Engineer: A proline set within a helix, with leucines close on either side, marks this site on a GST C-terminal domain-containing protein from Microcoleaceae.

The target sequence is: MVIQVVRWQYQINSATVEQAKTRLQTAFEVLAVWKHQPYLVGDQISIADITAAALLSPLALIPEYREDYPWLFERIKEIHSLCQEPFPPGL

The starting minibinder, 86 residues long, is: SEKELEKIFDLFEGFEEKTGISKDEAFEYQLDALKRLLERFFGGDKKKAEEVFEKLKKQLEDDYKKYVKSPRDLFIIFLEFILSAA

Co-folded model of the target and the binder:
Amino acid sequence: MVIQVVRWQYQINSATVEQAKTRLQTAFEVLAVWKHQPYLVGDQISIADITAAALLSPLALIPEYREDYPWLFERIKEIHSLCQEPFPPGL
Amino acid sequence: SEKELEKIFDLFEGFEEKTGISKDEAFEYQLDALKRLLERFFGGDKKKAEEVFEKLKKQLEDDYKKYVKSPRDLFIIFLEFILSAA
Repeated sequence: MVIQVVRWQYQINSATVEQAKTRLQTAFEVLAVWKHQPYLVGDQISIADITAAALLSPLALIPEYREDYPWLFERIKEIHSLCQEPFPPGL
Repeated sequence: SEKELEKIFDLFEGFEEKTGISKDEAFEYQLDALKRLLERFFGGDKKKAEEVFEKLKKQLEDDYKKYVKSPRDLFIIFLEFILSAA
């Protein structure tokens, strides 16, 4: 009984972590579109670009993120510029 | 790849220690930036921008309350939110 309860808890936690990794992989693949084009969807700025630029902007405070993902922060700056807003802190 | 995902997790994990900014402070900045960018995106139609912002804010606050216990959770949940907007 005790062994089954411990395995059940480990199995649930493992599945949750695996689900989070899969969802993160999918989200990051969508974001990686910015490596090769100016907008996430189509050829015009959209809500996807706005939400990405706003919600990911705090990462600019960490130099390691800027160094590892320069393509990301260039797009964040470009979206702020198109919206006539100052760059986020760190940029 | 799985190595890149672990690197991303590790980068998210150190956010508060490296910046001195709490997850709550980061979330407030994210909402403020979202509101400002939405106002410009809608070309000065502040009524439309406010309507869209309040809908997105409610969804983000609900997710923040339910799921965010660390800065890693914050950025993972918001990456998923960005996916749904695309």

How do they fit together?

Analyst: All structures and binding outcomes here are computed rather than measured. That proline is target Pro58. Binder helix 1 runs past it and target Phe28 and Tyr65, helix 2 reaches target Ile50 and Glu85, and helix 4 covers target Leu55 and Leu56. Each variant is compared with the parent sequence, meaning the best binder so far.

Engineer: Does mutating binder Gln30 to Ala improve binding to the target?

Analyst: Yes, it is predicted to, and Ala30 joins the parent sequence. On helix 2, glutamine hydrogen-bonds to the backbone of target Leu55 and touches Leu55 and Pro58. Alanine keeps only the Leu55 packing, while binder Phe81 gains target Thr51. A small nonpolar residue may sit more easily against this hydrophobic patch.

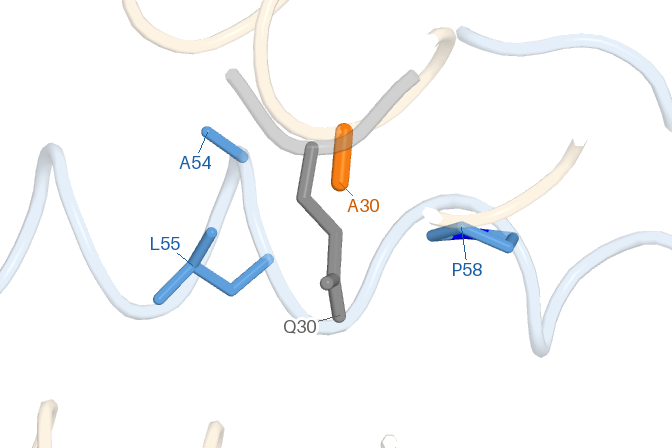
Gln30 to Ala near target Ala54, Leu55 and Pro58, with the old side chain gray, the new one orange and target residues blue. The close-ups each come from a single predicted structure, whose polar contacts are dashed; the text counts only contacts that most of the models share.

Engineer: Relative to the parent sequence, would Ala85 to Leu raise or lower binding?

Analyst: Neither is expected. On helix 4, alanine grazes target Ile47, Ala48 and Thr51, and leucine rests properly against the last two. Binder Phe81 loses target Leu55, however, which may offset that gain.

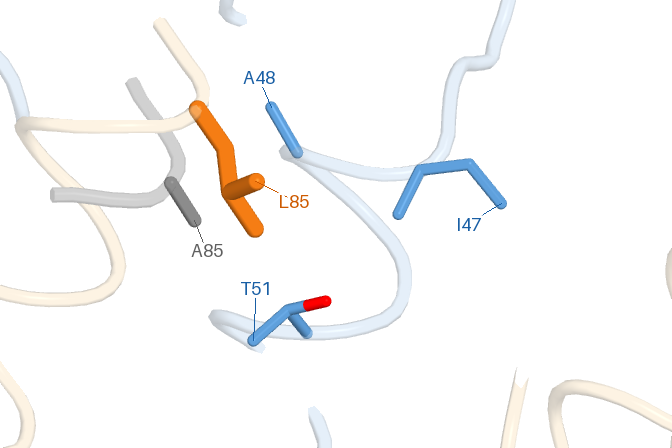
Ala85 to Leu beside target Ile47, Ala48 and Thr51.

Engineer: What's the binding outcome of Phe41 to Tyr?

Analyst: No meaningful shift is predicted. Either ring on helix 2 covers target Ile45, Ser46, Ile47 and Ile50, so the added hydroxyl seems tolerated without contributing.

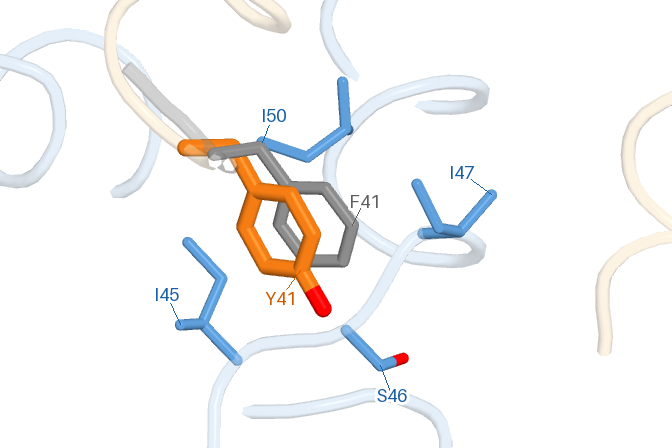
Phe41 to Tyr beside target Ile45, Ser46, Ile47 and Ile50.

Engineer: Does Leu79 to Val improve binding?

Analyst: No, it's modelled as roughly neutral. This helix 4 residue trades target Phe28 and Leu56 for Leu24 and Ala27, apparently an even exchange of hydrophobic partners.

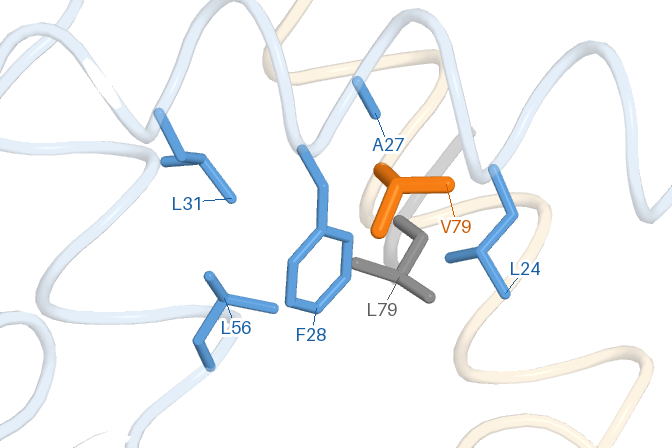
Leu79 to Val among target Leu24, Ala27, Phe28 and Leu56.

Engineer: Would Phe15 to His be expected to raise or lower binding?

Analyst: Neither; predicted binding holds steady. Phenylalanine on helix 1 touches target Pro58, Leu59 and Ile62. Histidine loses Leu59 but hydrogen-bonds to the Pro58 backbone, perhaps repaying the cost of burying a more polar ring.

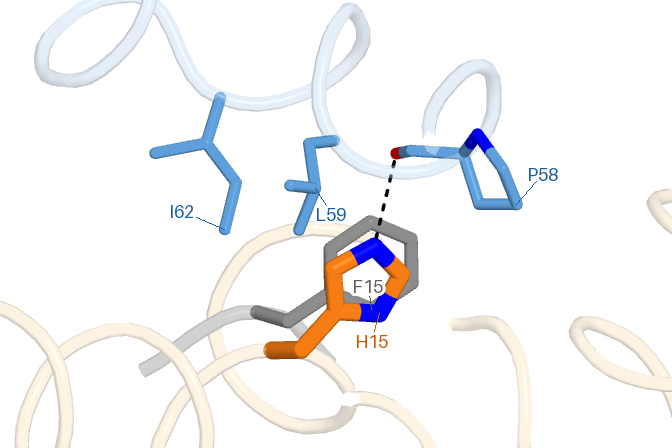
Phe15 to His near target Pro58, Leu59 and Ile62.

Engineer: What's the outcome of Phe81 to Asp?

Analyst: No real change in computed binding. On helix 4, aspartate keeps the ring's contact with target Leu55 but drops Thr51, as does binder Leu34. Tolerance of a charge suggests that this position is partly exposed to water.

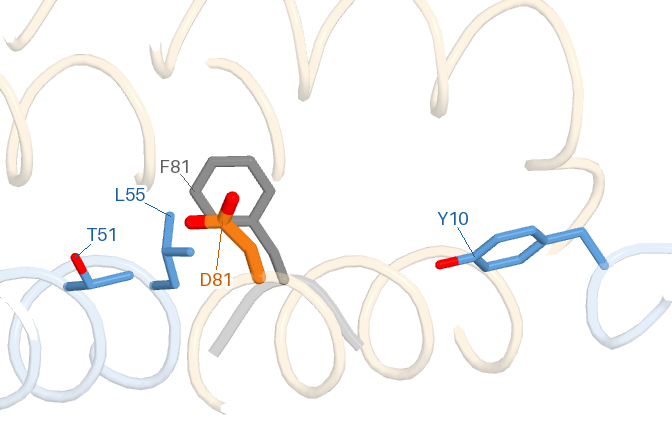
Phe81 to Asp near target Thr51 and Leu55.

Engineer: Does Glu2 to Asp improve binding?

Analyst: No, the prediction is about the same. Shortening this helix 1 side chain removes a salt bridge to target Lys21. Exposed charge pairs often contribute little, which may apply here.

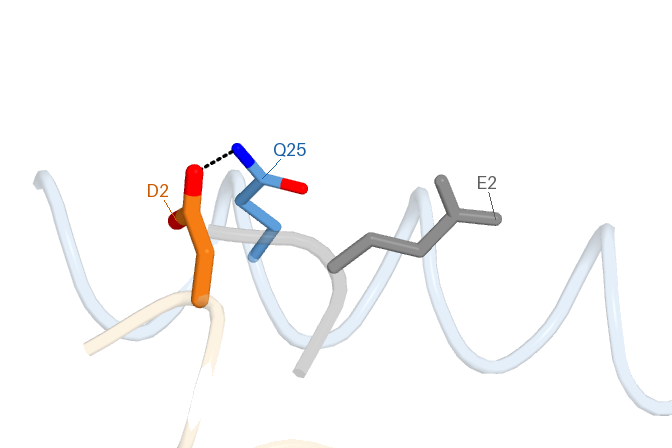
Glu2 to Asp near target Gln25, with the old binder laid onto the new pose.

Engineer: Would Ile82 to Ala raise or lower binding?

Analyst: Neither, by prediction. Alanine on helix 4 keeps target Thr51 and Ala52 but gives up Leu55 and Leu56. The binder also shifts, bringing its Phe9 to target Val17 and its Leu79 to target Leu31, which may compensate.

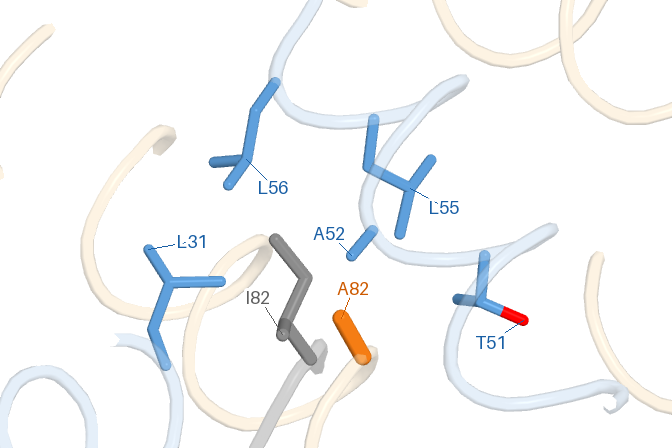
Ile82 to Ala among target Thr51, Ala52, Leu55 and Leu56.

Engineer: What's the binding outcome of Leu79 to Phe?

Analyst: No meaningful shift is expected. The ring retains target Phe28 and Leu56 and adds Leu24, Ala27 and Leu31. Since valine fares similarly, this position seems to accept hydrophobic residues of several sizes without rewarding extra contact.

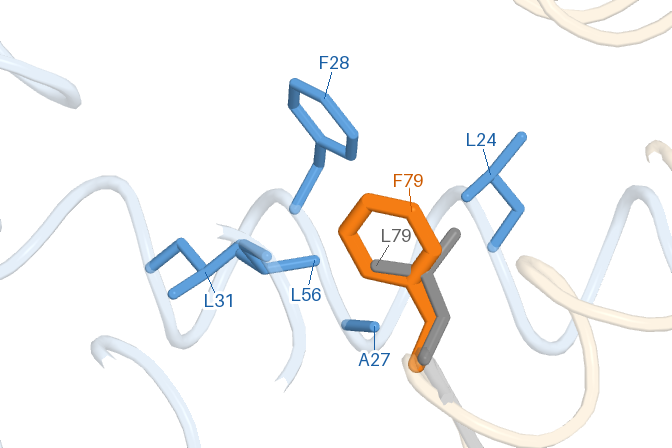
Leu79 to Phe among target Leu24, Ala27, Phe28, Leu31 and Leu56.

Engineer: Does Leu11 to Val improve binding?

Analyst: No, it's predicted to be roughly neutral. Valine stays against target Tyr65 and adds Ile62. Its weaker preference for helices might cancel any benefit in helix 1.

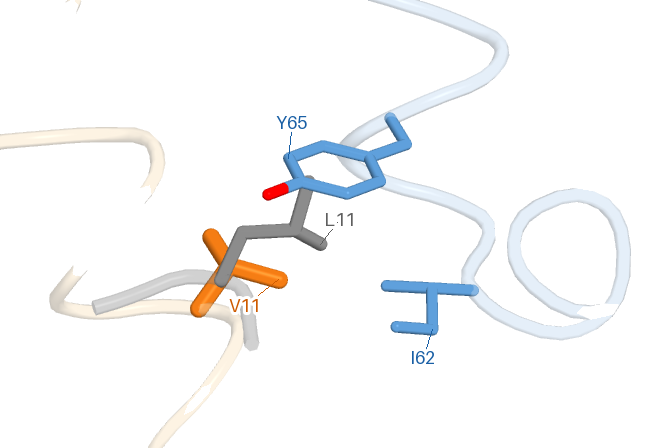
Leu11 to Val beside target Ile62 and Tyr65.

Engineer: Relative to the parent sequence, would Asp63 to Ser raise or lower binding?

Analyst: Neither; modelled binding is essentially unchanged. This helix 3 position makes no lasting contact with the target in either form, so its charge probably matters little.

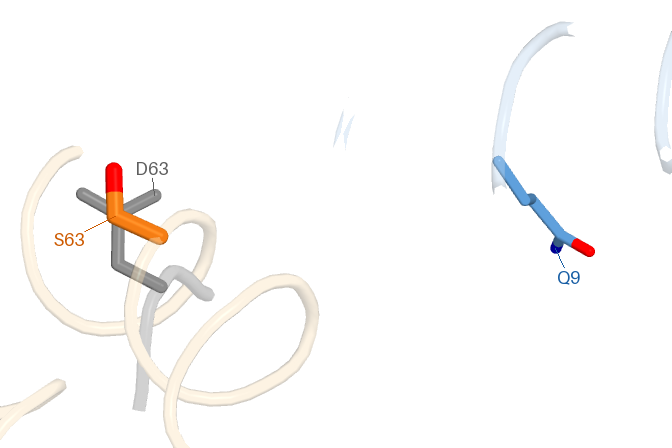
Asp63 to Ser, shown with target Gln9.

Engineer: What comes of Phe41 to Val?

Analyst: No appreciable change in predicted binding. Valine keeps target Ile50 and picks up Met1, but leaves Ile45, Ser46 and Ile47. Binder Arg40 meanwhile settles against target Glu85. Despite its broad footprint, the ring appears dispensable.

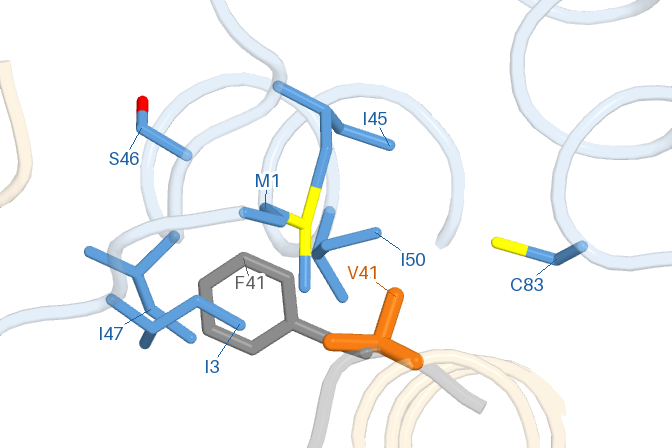
Phe41 to Val near target Met1, Ile45, Ile47 and Ile50.

Engineer: Does Tyr67 to Gln improve binding?

Analyst: No, the computed result is about level. On helix 3, packing against target Trp8 gives way to a hydrogen bond with target Gln11, plausibly of similar worth. Binder Lys18 also loses target Ile62.

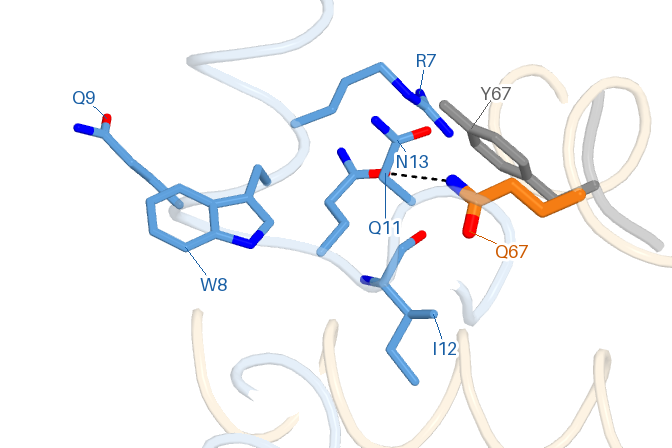
Tyr67 to Gln near target Trp8 and Gln11.

Engineer: Would Arg36 to Leu together with Leu37 to Ile raise or lower binding?

Analyst: Lower it, the prediction says, so neither is kept. On helix 2, position 36 still touches target Glu85 but no longer complements its charge. Ile37 retains target Ile50, Ala54, His80 and Cys83 while losing Ala53 and Glu85, and binder Phe41 loses target Ile47. Either the missing charge or isoleucine's branching near the backbone could be responsible.

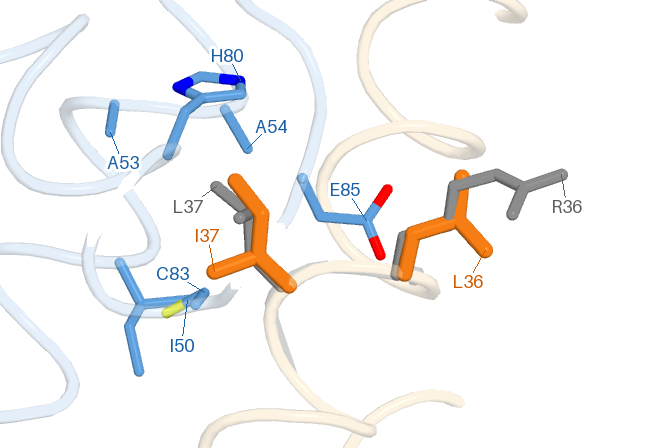
Arg36 to Leu and Leu37 to Ile near target Ile50, Ala53, His80 and Glu85.

Engineer: What's the binding outcome of Ser1 to Tyr?

Analyst: A predicted reduction, so serine stays. At the binder's tip, serine only brushes target Gln25, whereas tyrosine lies against it. Binder Phe81 loses target Thr51, but that also happens in the neutral Asp81 variant, so the contacts don't explain the drop.

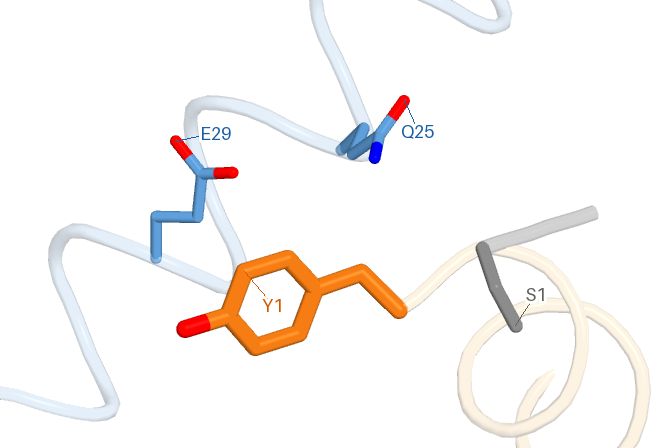
Ser1 to Tyr near target Gln25 and Glu29.

Engineer: Does Arg36 to His improve binding?

Analyst: No, it's expected to be roughly neutral. Both residues touch target Glu85, so arginine itself seems unnecessary. That casts some suspicion on Ile37 in the earlier pair, although histidine is polar and cannot tell us whether Leu36 is harmless.

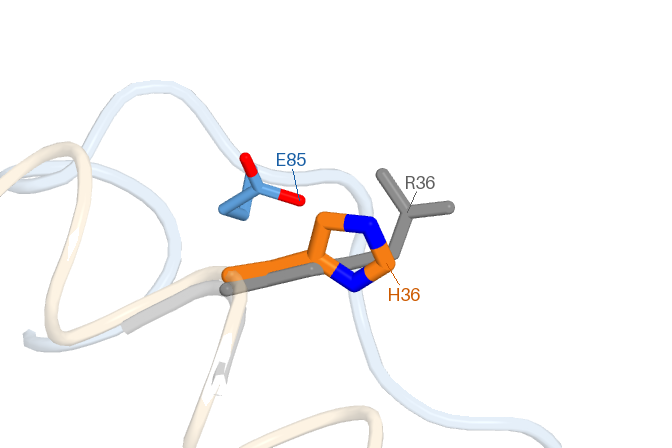
Arg36 to His beside target Glu85.

Engineer: Would Ile8 to Phe be expected to raise or lower binding?

Analyst: Raise it, according to the prediction, and Phe8 enters the parent sequence. Isoleucine on helix 1 reaches only target Phe28. Phenylalanine also meets Leu59, Tyr65 and Tyr69, with backbone hydrogen bonds to both tyrosines. The larger, flat ring probably fills an aromatic pocket, outweighing the contacts that binder Phe15 and Ile82 lose with target Pro58 and Leu55, respectively.

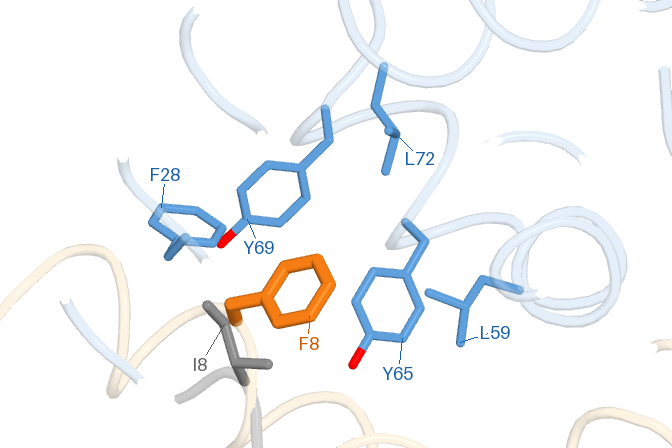
Ile8 to Phe among target Phe28, Leu59, Tyr65, Tyr69 and Leu72.

Engineer: What's the outcome of Phe81 to Val?

Analyst: No meaningful shift in modelled binding. Like aspartate, valine keeps target Leu55 and loses Thr51, again suggesting a permissive position.

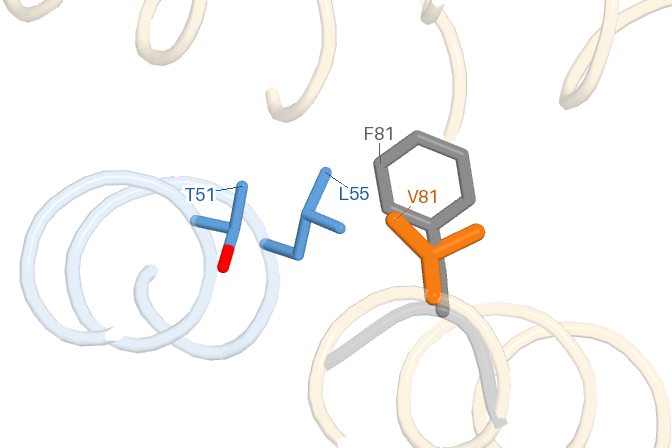
Phe81 to Val beside target Thr51 and Leu55.

Engineer: Does Phe9 to Leu together with Phe75 to Leu improve binding?

Analyst: Yes, predicted binding improves, and both mutations are kept. Position 9 on helix 1 only skims target Tyr65 in either form. Position 75 on helix 4 keeps target Leu59 but releases Leu56 and Pro58. Binder Phe8, Phe12 and Phe15 gain target Leu72, Ile62 and Pro58, respectively, though some contacts go, including the hydrogen bond to target Tyr69. Less bulk may let helix 1 seat its rings better, but neither mutation can be credited alone.

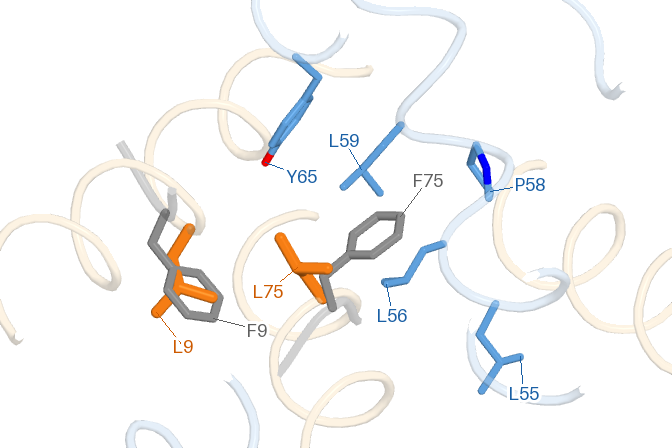
Phe9 to Leu and Phe75 to Leu near target Leu56, Pro58, Leu59 and Tyr65.

Engineer: Which design comes out best overall?

Analyst: The one combining Gln30 to Ala, Ile8 to Phe, Phe9 to Leu and Phe75 to Leu. It is predicted to bind far better than the start, and its interface is modelled with confidence.

Its sequence is: SEKELEKFLDLFEGFEEKTGISKDEAFEYALDALKRLLERFFGGDKKKAEEVFEKLKKQLEDDYKKYVKSPRDLLIIFLEFILSAA

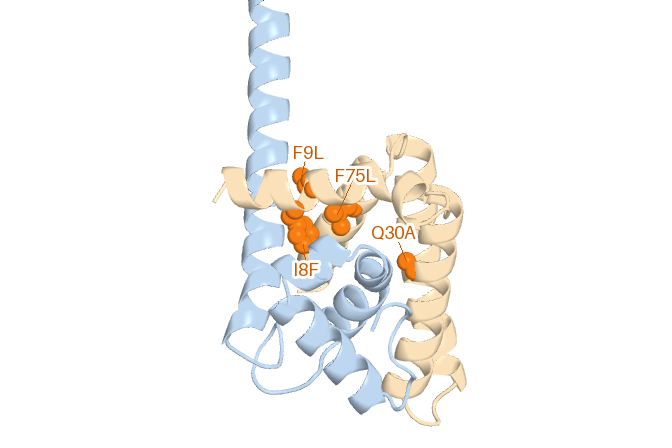
The final complex, with the target pale blue, the binder pale orange and side chains that differ from the start as orange spheres.

Engineer: So what does this target want from a binder?

Analyst: The predictions favor a hydrophobic face with carefully placed bulk. That means an aromatic ring at binder position 8 for the pocket around target Phe28, Tyr65 and Tyr69, a small residue at binder position 30 against target Leu55, and leucines at binder positions 9 and 75, judged as a pair.

Around these, binder Phe12 and Phe15 cover the target from Pro58 to Tyr65, and binder Leu37 nestles among target Ile50, Ala54 and His80. Complementary charges complete the modelled interface: binder Lys7 with target Asp68, binder Arg36 and Arg40 with target Glu85, and binder Glu80 with target Arg23.

Binder positions 41, 79 and 81 tolerate varied side chains, and extra contacts alone are no assurance of a gain. The predictions favor avoiding tyrosine at position 1 and the combination of Leu36 with Ile37.